The target is the HicB-like antitoxin of toxin-antitoxin system domain-containing protein.

Target sequence: MFNYAVKLERDDDSGTFIVSCRDLPLLNSVGDSKEEALLEAVDGIVTALSIEIDERRPIPAASAPQAGEYVIALPVLVAMKAALHNAMIETGTRKADLARKLGQKAPQIDRLLDVEHSSKVETVELALHQLNKTVNVNIESHAR

Starting binder: GLIEELARLLRKMFPLKVRGIDPERYEELKKEAKEVVSKLSKETQSKFVNVLSFIARIPKNMSPEEAEKEFEKYLESALQ

Predicted complex (target, then binder):
Amino acid sequence: MFNYAVKLERDDDSGTFIVSCRDLPLLNSVGDSKEEALLEAVDGIVTALSIEIDERRPIPAASAPQAGEYVIALPVLVAMKAALHNAMIETGTRKADLARKLGQKAPQIDRLLDVEHSSKVETVELALHQLNKTVNVNIESHAR
Amino acid sequence: GLIEELARLLRKMFPLKVRGIDPERYEELKKEAKEVVSKLSKETQSKFVNVLSFIARIPKNMSPEEAEKEFEKYLESALQ
């Protein structure tokens, strides 16, 4: 699961809040307030994942949150693409292999793995299914 | 150097993104920027996360002038 726990620290020199993640060393988000920094962390995590995917590194599972940490929920499509990337690494499936399985061309596979690109959910789900992954959706109530 | 090249690429990408024009050229520049990023150390990559995330997801309620100021602010921070 990709609901990462983040640590929030105030930088005494600038008075800003810095967000970091034990699972994602690339994450470096800042904000002028606690709320702003946590909001920016969503985009920061997406960017960090984009770099990890481009470097062909596995996307780590989120660690359990420690006391004082905040859990960041990612957009569903981003989480699905991260899972697709990991499934490809896990199975040794290259982009060309996935292109053949889906009847698609290389640029289409590049977009499927681009967490900053808005792909159709159905296409990502089909790609995951080709790698023996089933998508299950859970919707939880938020506390007020 | 690589940092200077990344900055030049990001400055070319930003106007295309904020104005929503020439998506094919934007994607070419994005590909070039990713190649430069892959050659940077992990520590240096971390310095660019804020500017990369901003150019990827410019707030729709932000005027182009406000977006340009924020972009330059993030880029200046990454270059330090």
């Amino acid at each position: 699961m990709f609901n990462y726990a983040v640590k929030l620290e105030r930088d005494d020199d600038s008075g800003t809040f810095i967000v970091s993640c034990r699972d994602l060393p690339l994450l470096n988000s800042v904000g002028d307030s606690k709320e702003e920094a946590l909001l920016e962390a969503v985009d920061g995590i997406v960017t960090a994942l984009s770099i990890e995917i481009d470097e062909r590194r596995p996307i780590p599972a989120a660690s359990a949150p420690q006391a004082g940490e905040y859990v960041i929920a990612l957009p569903v499509l981003v989480a699905m693409k991260a899972a697709l990337h990991n499934a490809m690494i896990e199975t040794g499936t290259r982009k060309a292999d996935l292109a053949r399985k889906l009847g698609q061309k290389a640029p289409q596979i590049d977009r499927l793995l681009d967490v900053e690109h808005s792909s159709k959910v159905e296409t990502v789900e089909l790609a995951l299914h080709q790698l023996n992954k089933t998508v299950n959706v859970n919707i939880e109530s938020h506390a007020r | 150097g690589l940092i200077e090249e990344l900055a030049r690429l990001l400055r070319k990408m930003f106007p295309l993104k904020v104005r929503g024009i020439d998506p094919e050229r934007y994607e070419e520049l994005k590909k070039e920027a990713k190649e430069v990023v892959s050659k940077l150390s992990k520590e240096t990559q971390s310095k660019f996360v804020n500017v990369l995330s901003f150019i990827a997801r410019i707030p729709k309620n932000m005027s182009p002038e406000e977006a340009e100021k924020e972009f330059e602010k993030y880029l200046e921070s990454a270059l330090q």

Every structure and binding outcome here comes from computation, and none has been measured.

What does S53N do in the binder's third helix?

Prediction: The variant scores far below the start, which remains the running best. Binder Ser53 rests against target Asp43, whereas with asparagine the binder cannot be placed reliably on the target. There may be room here only for a small side chain.

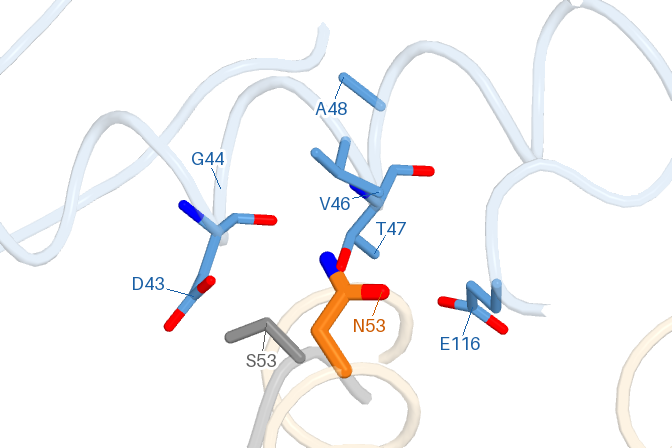
S53N is overlaid on the earlier design's pose, with the old side chain gray, the new one orange, and target residues including Asp43 and Thr47 blue. Here and below, any dashes link polar atoms that lie close in one sampled model; the text goes by what most predictions agree on, which may be fewer bonds.

What about S77M, in the fourth helix?

Prediction: The binder is predicted to bind much more tightly, and this variant becomes the running best. Its Ser77 has no lasting partner, but Met77 reaches target Val30, as binder Tyr74 now does too. Binder Lys42 and Gln45 also gain contacts with target Arg57, while Asn50 and Ala56 on the binder lose contacts. Covering a hydrophobic strand residue plausibly drives the gain.

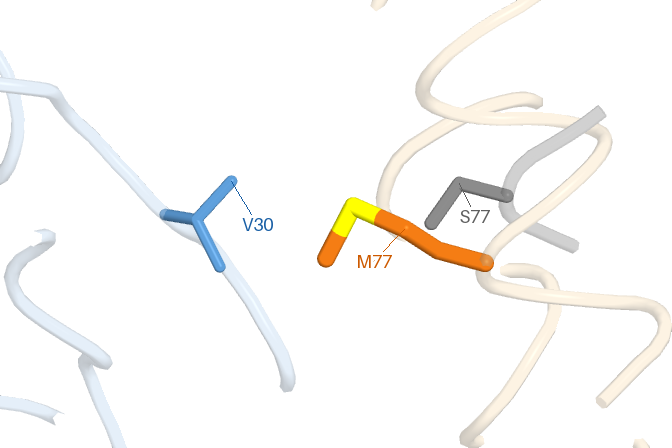
S77M is shown beside target Val30.

With Met77 in place, how does S53N fare?

Prediction: It scores far below the running best and is set aside. Again, a serine touching target Asp43 gives way to an asparagine with no dependable binding arrangement, supporting the idea of a tight space.

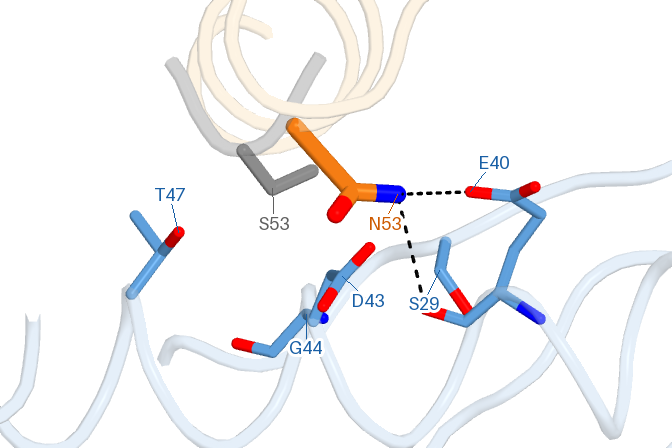
S53N is shown with target Glu40, Asp43, Gly44 and Thr47.

What happens when K34E reverses a charge in the second helix?

Prediction: The mutation is expected to reduce affinity sharply and is not kept. Binder Lys34 forms a salt bridge with target Asp54, while the glutamate variant yields no trustworthy complex. Repulsion between the acidic side chains is a likely cause.

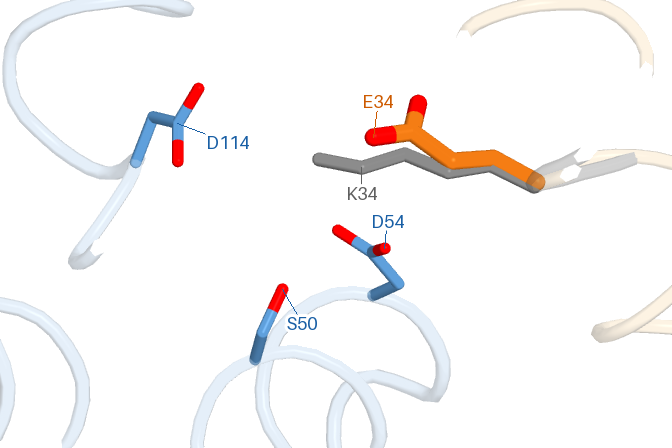
K34E is overlaid on the earlier design's pose near target Ser50, Asp54 and Asp114.

How does N50Q, which lengthens a third-helix amide by one carbon, compare?

Prediction: This variant is predicted to bind better and is carried forward. Binder Asn50 only grazes target Asn28, Ser29 and Val30. Gln50 lies against that valine and hydrogen-bonds to its backbone and to target Glu40. The extra reach seems to outweigh losses elsewhere, including binder Tyr74's contact with Val30.

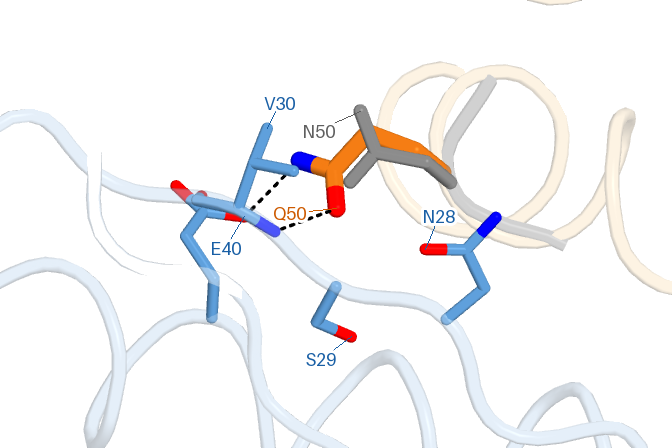
N50Q is shown with target Asn28, Ser29, Val30 and Glu40.

What happens when E70K reverses a charge in the fourth helix?

Prediction: It is expected to enhance affinity, giving a new running best. Binder Glu70 has no stable contact, whereas Lys70 forms a salt bridge with target Glu36. In addition, the binder's Lys73, Tyr74 and Ser46 backbone engage target Asp32, Val30 and Asn28, respectively. Positive charge appears to suit this acidic patch.

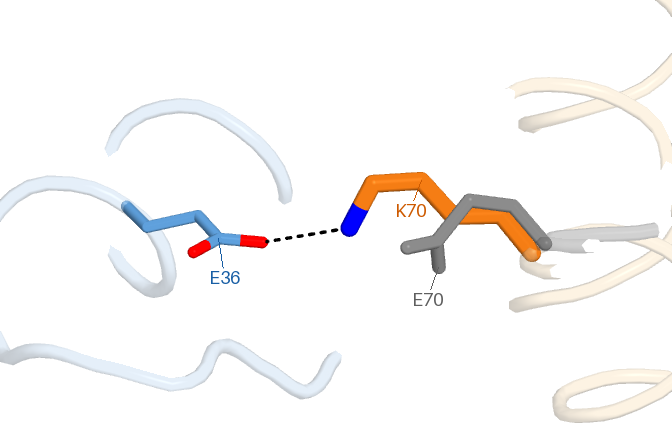
E70K is shown beside target Glu36.

What is the effect of A56L, at the end of the third helix?

Prediction: The variant is predicted to bind much more weakly, so alanine stays. Binder Ala56 just brushes target Glu116, and leucine presses against it. Meanwhile, binder Lys34 loses its salt bridge to target Asp54, and binder Ser46 its backbone bond to target Asn28. Hydrophobic bulk beside a carboxylate may shift the binder unfavorably.

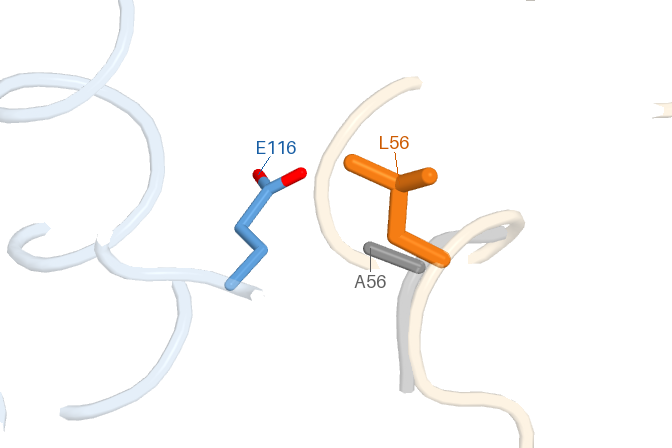
A56L is shown beside target Glu116.

How about I58V, in the loop that follows?

Prediction: It scores about level with the running best and is not adopted. Neither side chain keeps in touch with the target, which probably explains why removing a methyl group matters so little.

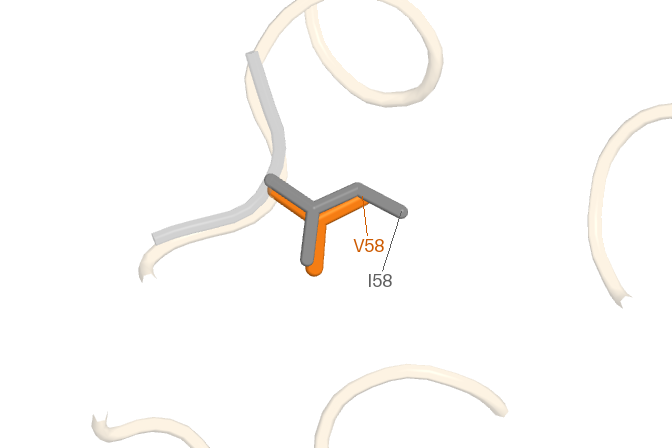
I58V is shown with no target residue near enough to draw.

What do K30L in the second helix and K42R in the third do together?

Prediction: The pair scores above the running best, and both mutations are kept. Binder Leu30 gives up lysine's salt bridge to target Glu116, and the bridge from binder Lys34 to target Asp54 also goes. Binder Arg42 still leans on target Leu26 and the like-charged target Arg57, but adds a salt bridge to target Glu52. That bridge may help, although neither mutation is tested alone.

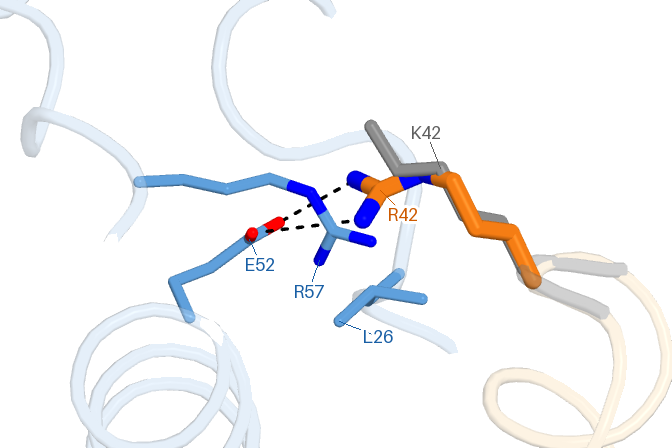
K42R is shown with target Leu26, Glu52 and Arg57.

How does the fourth helix respond to K70W?

Prediction: The variant is predicted to bind worse, so Lys70 remains. The lysine's salt bridge to target Glu36 disappears, and tryptophan merely skims target Asp32 and Glu36. With lysine ahead of both glutamate and tryptophan, positive charge looks like the useful property here.

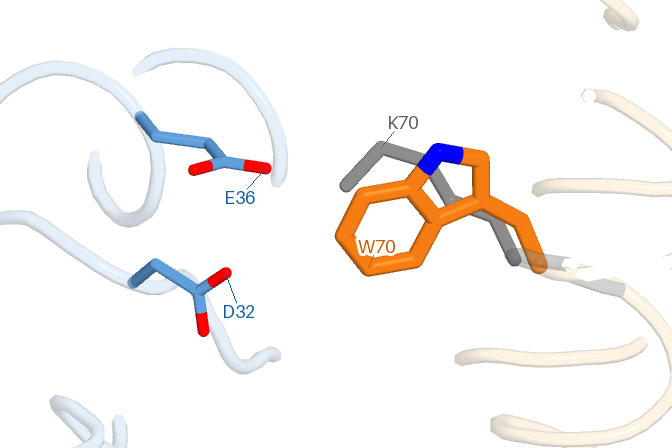
K70W is shown with target Asp32 and Glu36.

What does S46Y do in the third helix?

Prediction: It scores below the running best and is dropped. Binder Ser46 sits against target Leu26 and hydrogen-bonds to its backbone. Tyrosine spreads across target Leu26, Leu27 and Asn28 but loses that bond, suggesting that broader contact cannot replace a well-placed hydroxyl.

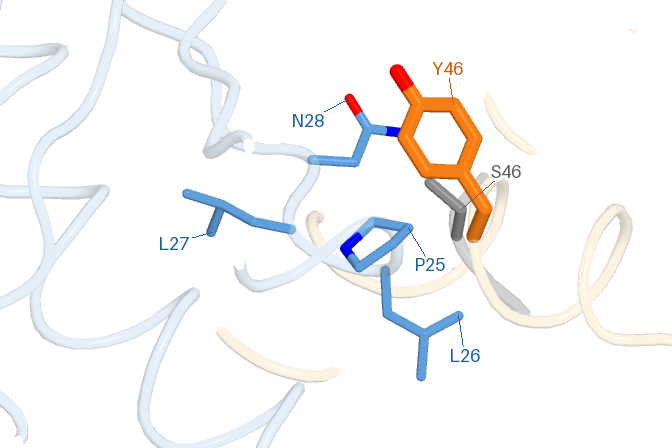
S46Y is shown with target Pro25, Leu26, Leu27 and Asn28.

And V49M, one turn along the same helix?

Prediction: A large reduction in affinity is expected, and valine is retained. Binder Val49 fits against target Gly44 and Thr47. Methionine keeps Thr47 but leaves Gly44 for target Leu26, Asn28 and Ala48, while binder Arg42 gains a salt bridge to target Glu55. These contacts alone do not explain the drop; the longer side chain may fit poorly between the helices.

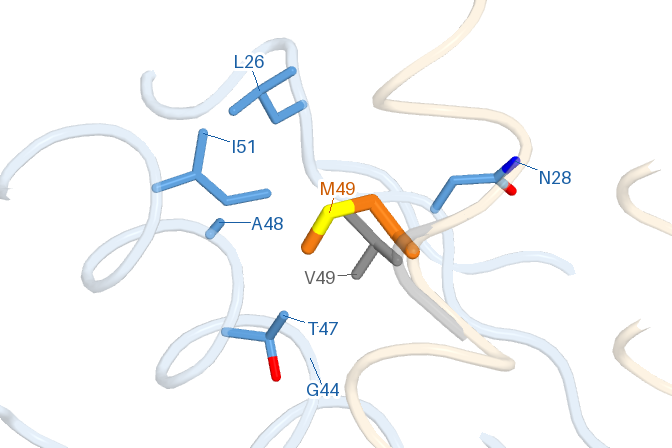
V49M is shown with target Leu26, Asn28, Gly44, Thr47 and Ala48.

What if K34Y and Q50Y put tyrosines in the second and third helices?

Prediction: The binder is predicted to bind more weakly, and neither is kept. Its position 34 makes only glancing contact either way. Binder Tyr50 lies against target Asn28 and Val30 and gains a bond between its backbone and Asn28's, but glutamine's hydrogen bonds to Val30 and Glu40 vanish. Binder Met77 also leaves Val30. These losses could matter, though the two mutations' effects cannot be separated.

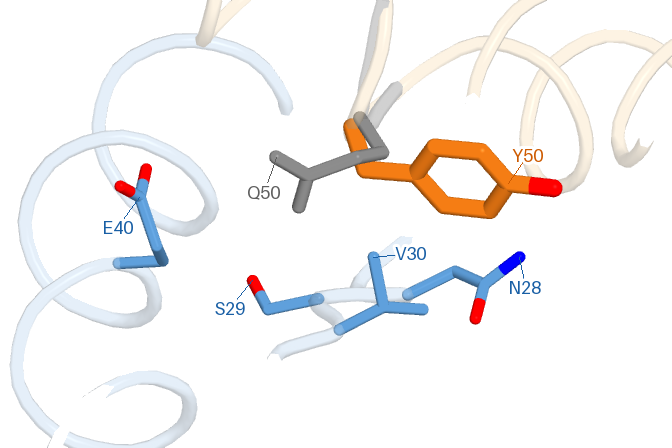
Q50Y is shown with target Asn28, Ser29, Val30 and Glu40.

Where does K73R, in the fourth helix, rank?

Prediction: Expected affinity is essentially unchanged, and Lys73 stays. Both side chains form a salt bridge with target Asp32, so either positive group seems to serve.

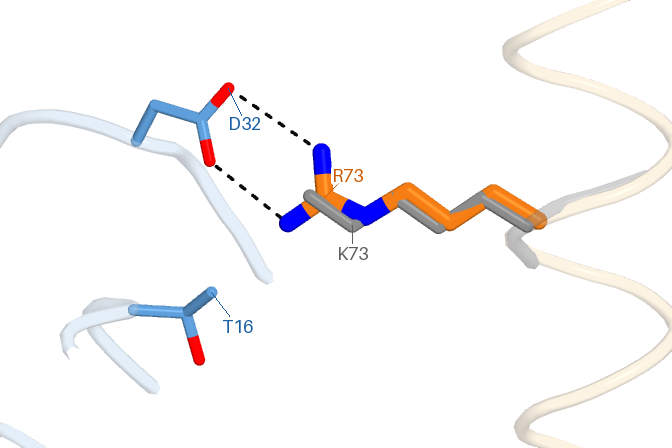
K73R is shown with target Thr16 and Asp32.

What comes of combining Q45I in the third helix with K73A in the fourth?

Prediction: The combination scores far below the running best and is discarded. Binder Ile45 settles against target Leu26 and Ile51, which glutamine hardly reaches, but Ala73 cannot pair with target Asp32. Despite some gains elsewhere, binder Val37 and Tyr74 lose their hold on target Ile51 and Val30, respectively. The missing charge, the rearranged packing or both could be responsible.

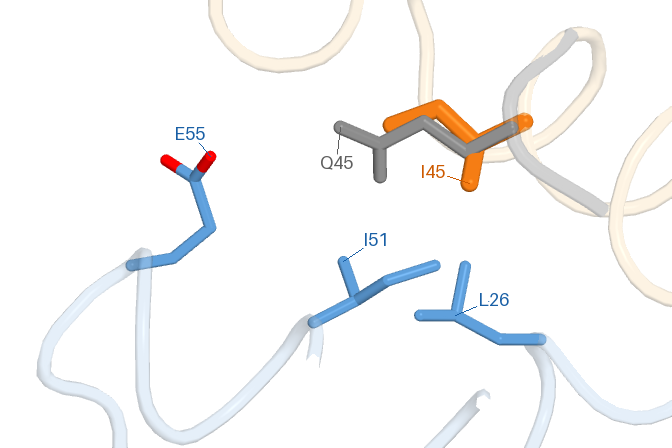
Q45I is shown with target Leu26, Ile51 and Glu55.

How does Q45M fare alongside R57L, in the loop after the third helix?

Prediction: This variant is predicted to bind far worse, leaving the running best unchanged. Binder Met45 meets target Leu26 and Ile51. The binder's Arg57 forms salt bridges with target Asp43 and Glu116, hydrogen-bonds to target Thr47 and the Asp43 backbone, and touches target Val46; leucine only rests against Asp43. Binder Ser46 also loses its hydrogen bonds, and binder Val37 leaves Ile51. Losing the arginine network is a plausible cause, but both variants that make position 45 hydrophobic fall steeply, so Q45M may share the blame.

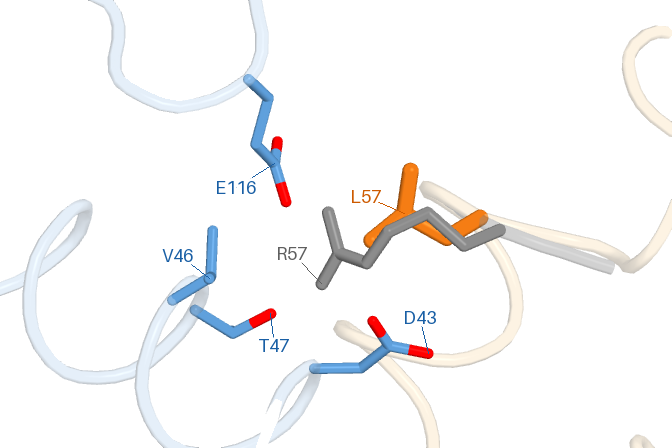
R57L is shown with target Asp43, Val46, Thr47 and Glu116.

What does Q50W do on its own in the third helix?

Prediction: It is expected to reduce affinity, so glutamine is retained. Tryptophan covers target Ser29, Val30, Glu40, Asp43 and Gly44, yet lacks glutamine's hydrogen bonds. The contacts of binder Ser53 rearrange, and binder Val49 loses target Gly44. Polar bonding at a suitable reach appears more valuable here than bulk.

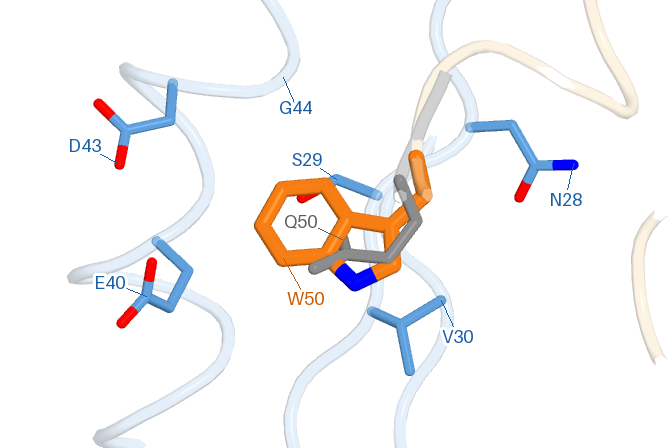
Q50W is shown with target Ser29, Val30, Glu40, Asp43 and Gly44.

What if V49T and L52T place threonines in the third helix?

Prediction: The binder is predicted to bind much more weakly, and neither mutation is adopted. Its Thr49 keeps valine's contacts with target Gly44 and Thr47 and adds a hydrogen bond to the target Leu26 backbone. Its Thr52 meets Thr47 more fully than leucine does. However, binder Ser46 loses its own bond to Leu26, and binder Arg42 and Val37 lose packing against target Leu26 and Ile51, respectively. Added polarity may disturb this largely hydrophobic patch, though neither mutation is isolated.

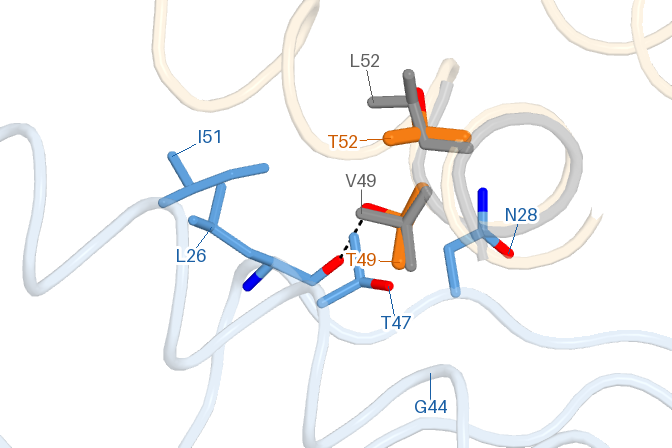
V49T and L52T are shown with target Leu26, Gly44, Thr47 and Ile51.

How does S46V compare, in the same helix?

Prediction: It scores below the running best, so serine stays. The binder's new valine touches target Leu26 and Asn28 and keeps the backbone bond to Asn28, but has no hydroxyl for the Leu26 backbone. Tyrosine loses the same bond, which points to it as the reason serine is favored.

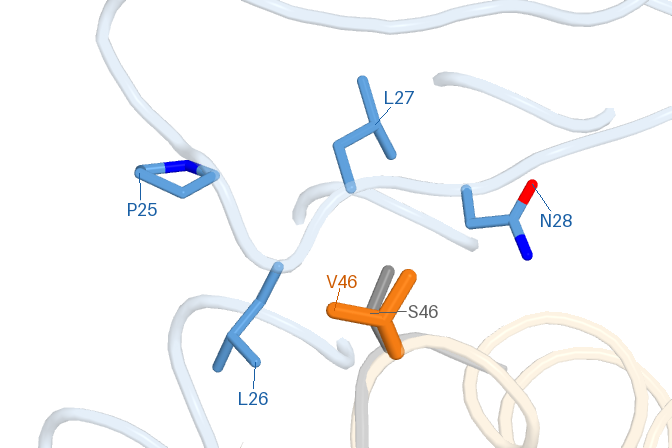
S46V is shown with target Pro25, Leu26, Leu27 and Asn28.

The best design overall carries K30L, K42R, N50Q, E70K and S77M. It has a confidently modelled interface and is predicted to bind far more tightly than the start.

Final binder: GLIEELARLLRKMFPLKVRGIDPERYEELLKEAKEVVSKLSRETQSKFVQVLSFIARIPKNMSPEEAEKKFEKYLEMALQ

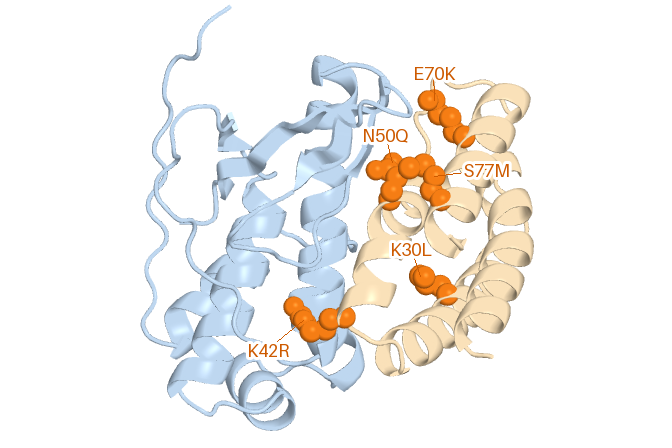
The final complex is shown with the target pale blue, the binder pale orange, and side chains that differ from the start as orange spheres.

Against this target, the predictions favor a closely fitted third helix. On the binder, that means Ser46 bonding to the target Leu26 backbone, a compact hydrophobic Val49 against target Gly44 and Thr47, Gln50 reaching target Val30 and Glu40, and small residues at 53 and 56. Beside this helix, they favor hydrophobic cover, with binder Met77 and Tyr74 on target Val30 and binder Val37 on target Ile51.

They also favor positive side chains facing the target's acids, most clearly binder Lys70 at target Glu36. Less direct evidence, from paired mutations, supports binder Arg42 at target Glu52, binder Arg57 at target Asp43 and Glu116, and a positive residue at binder position 73 facing target Asp32. They disfavor glutamate at binder positions 34 and 70, larger side chains at 46, 49, 53 and 56, and trading hydrogen bonds or salt bridges for aromatic bulk, even when the ring touches more of the target.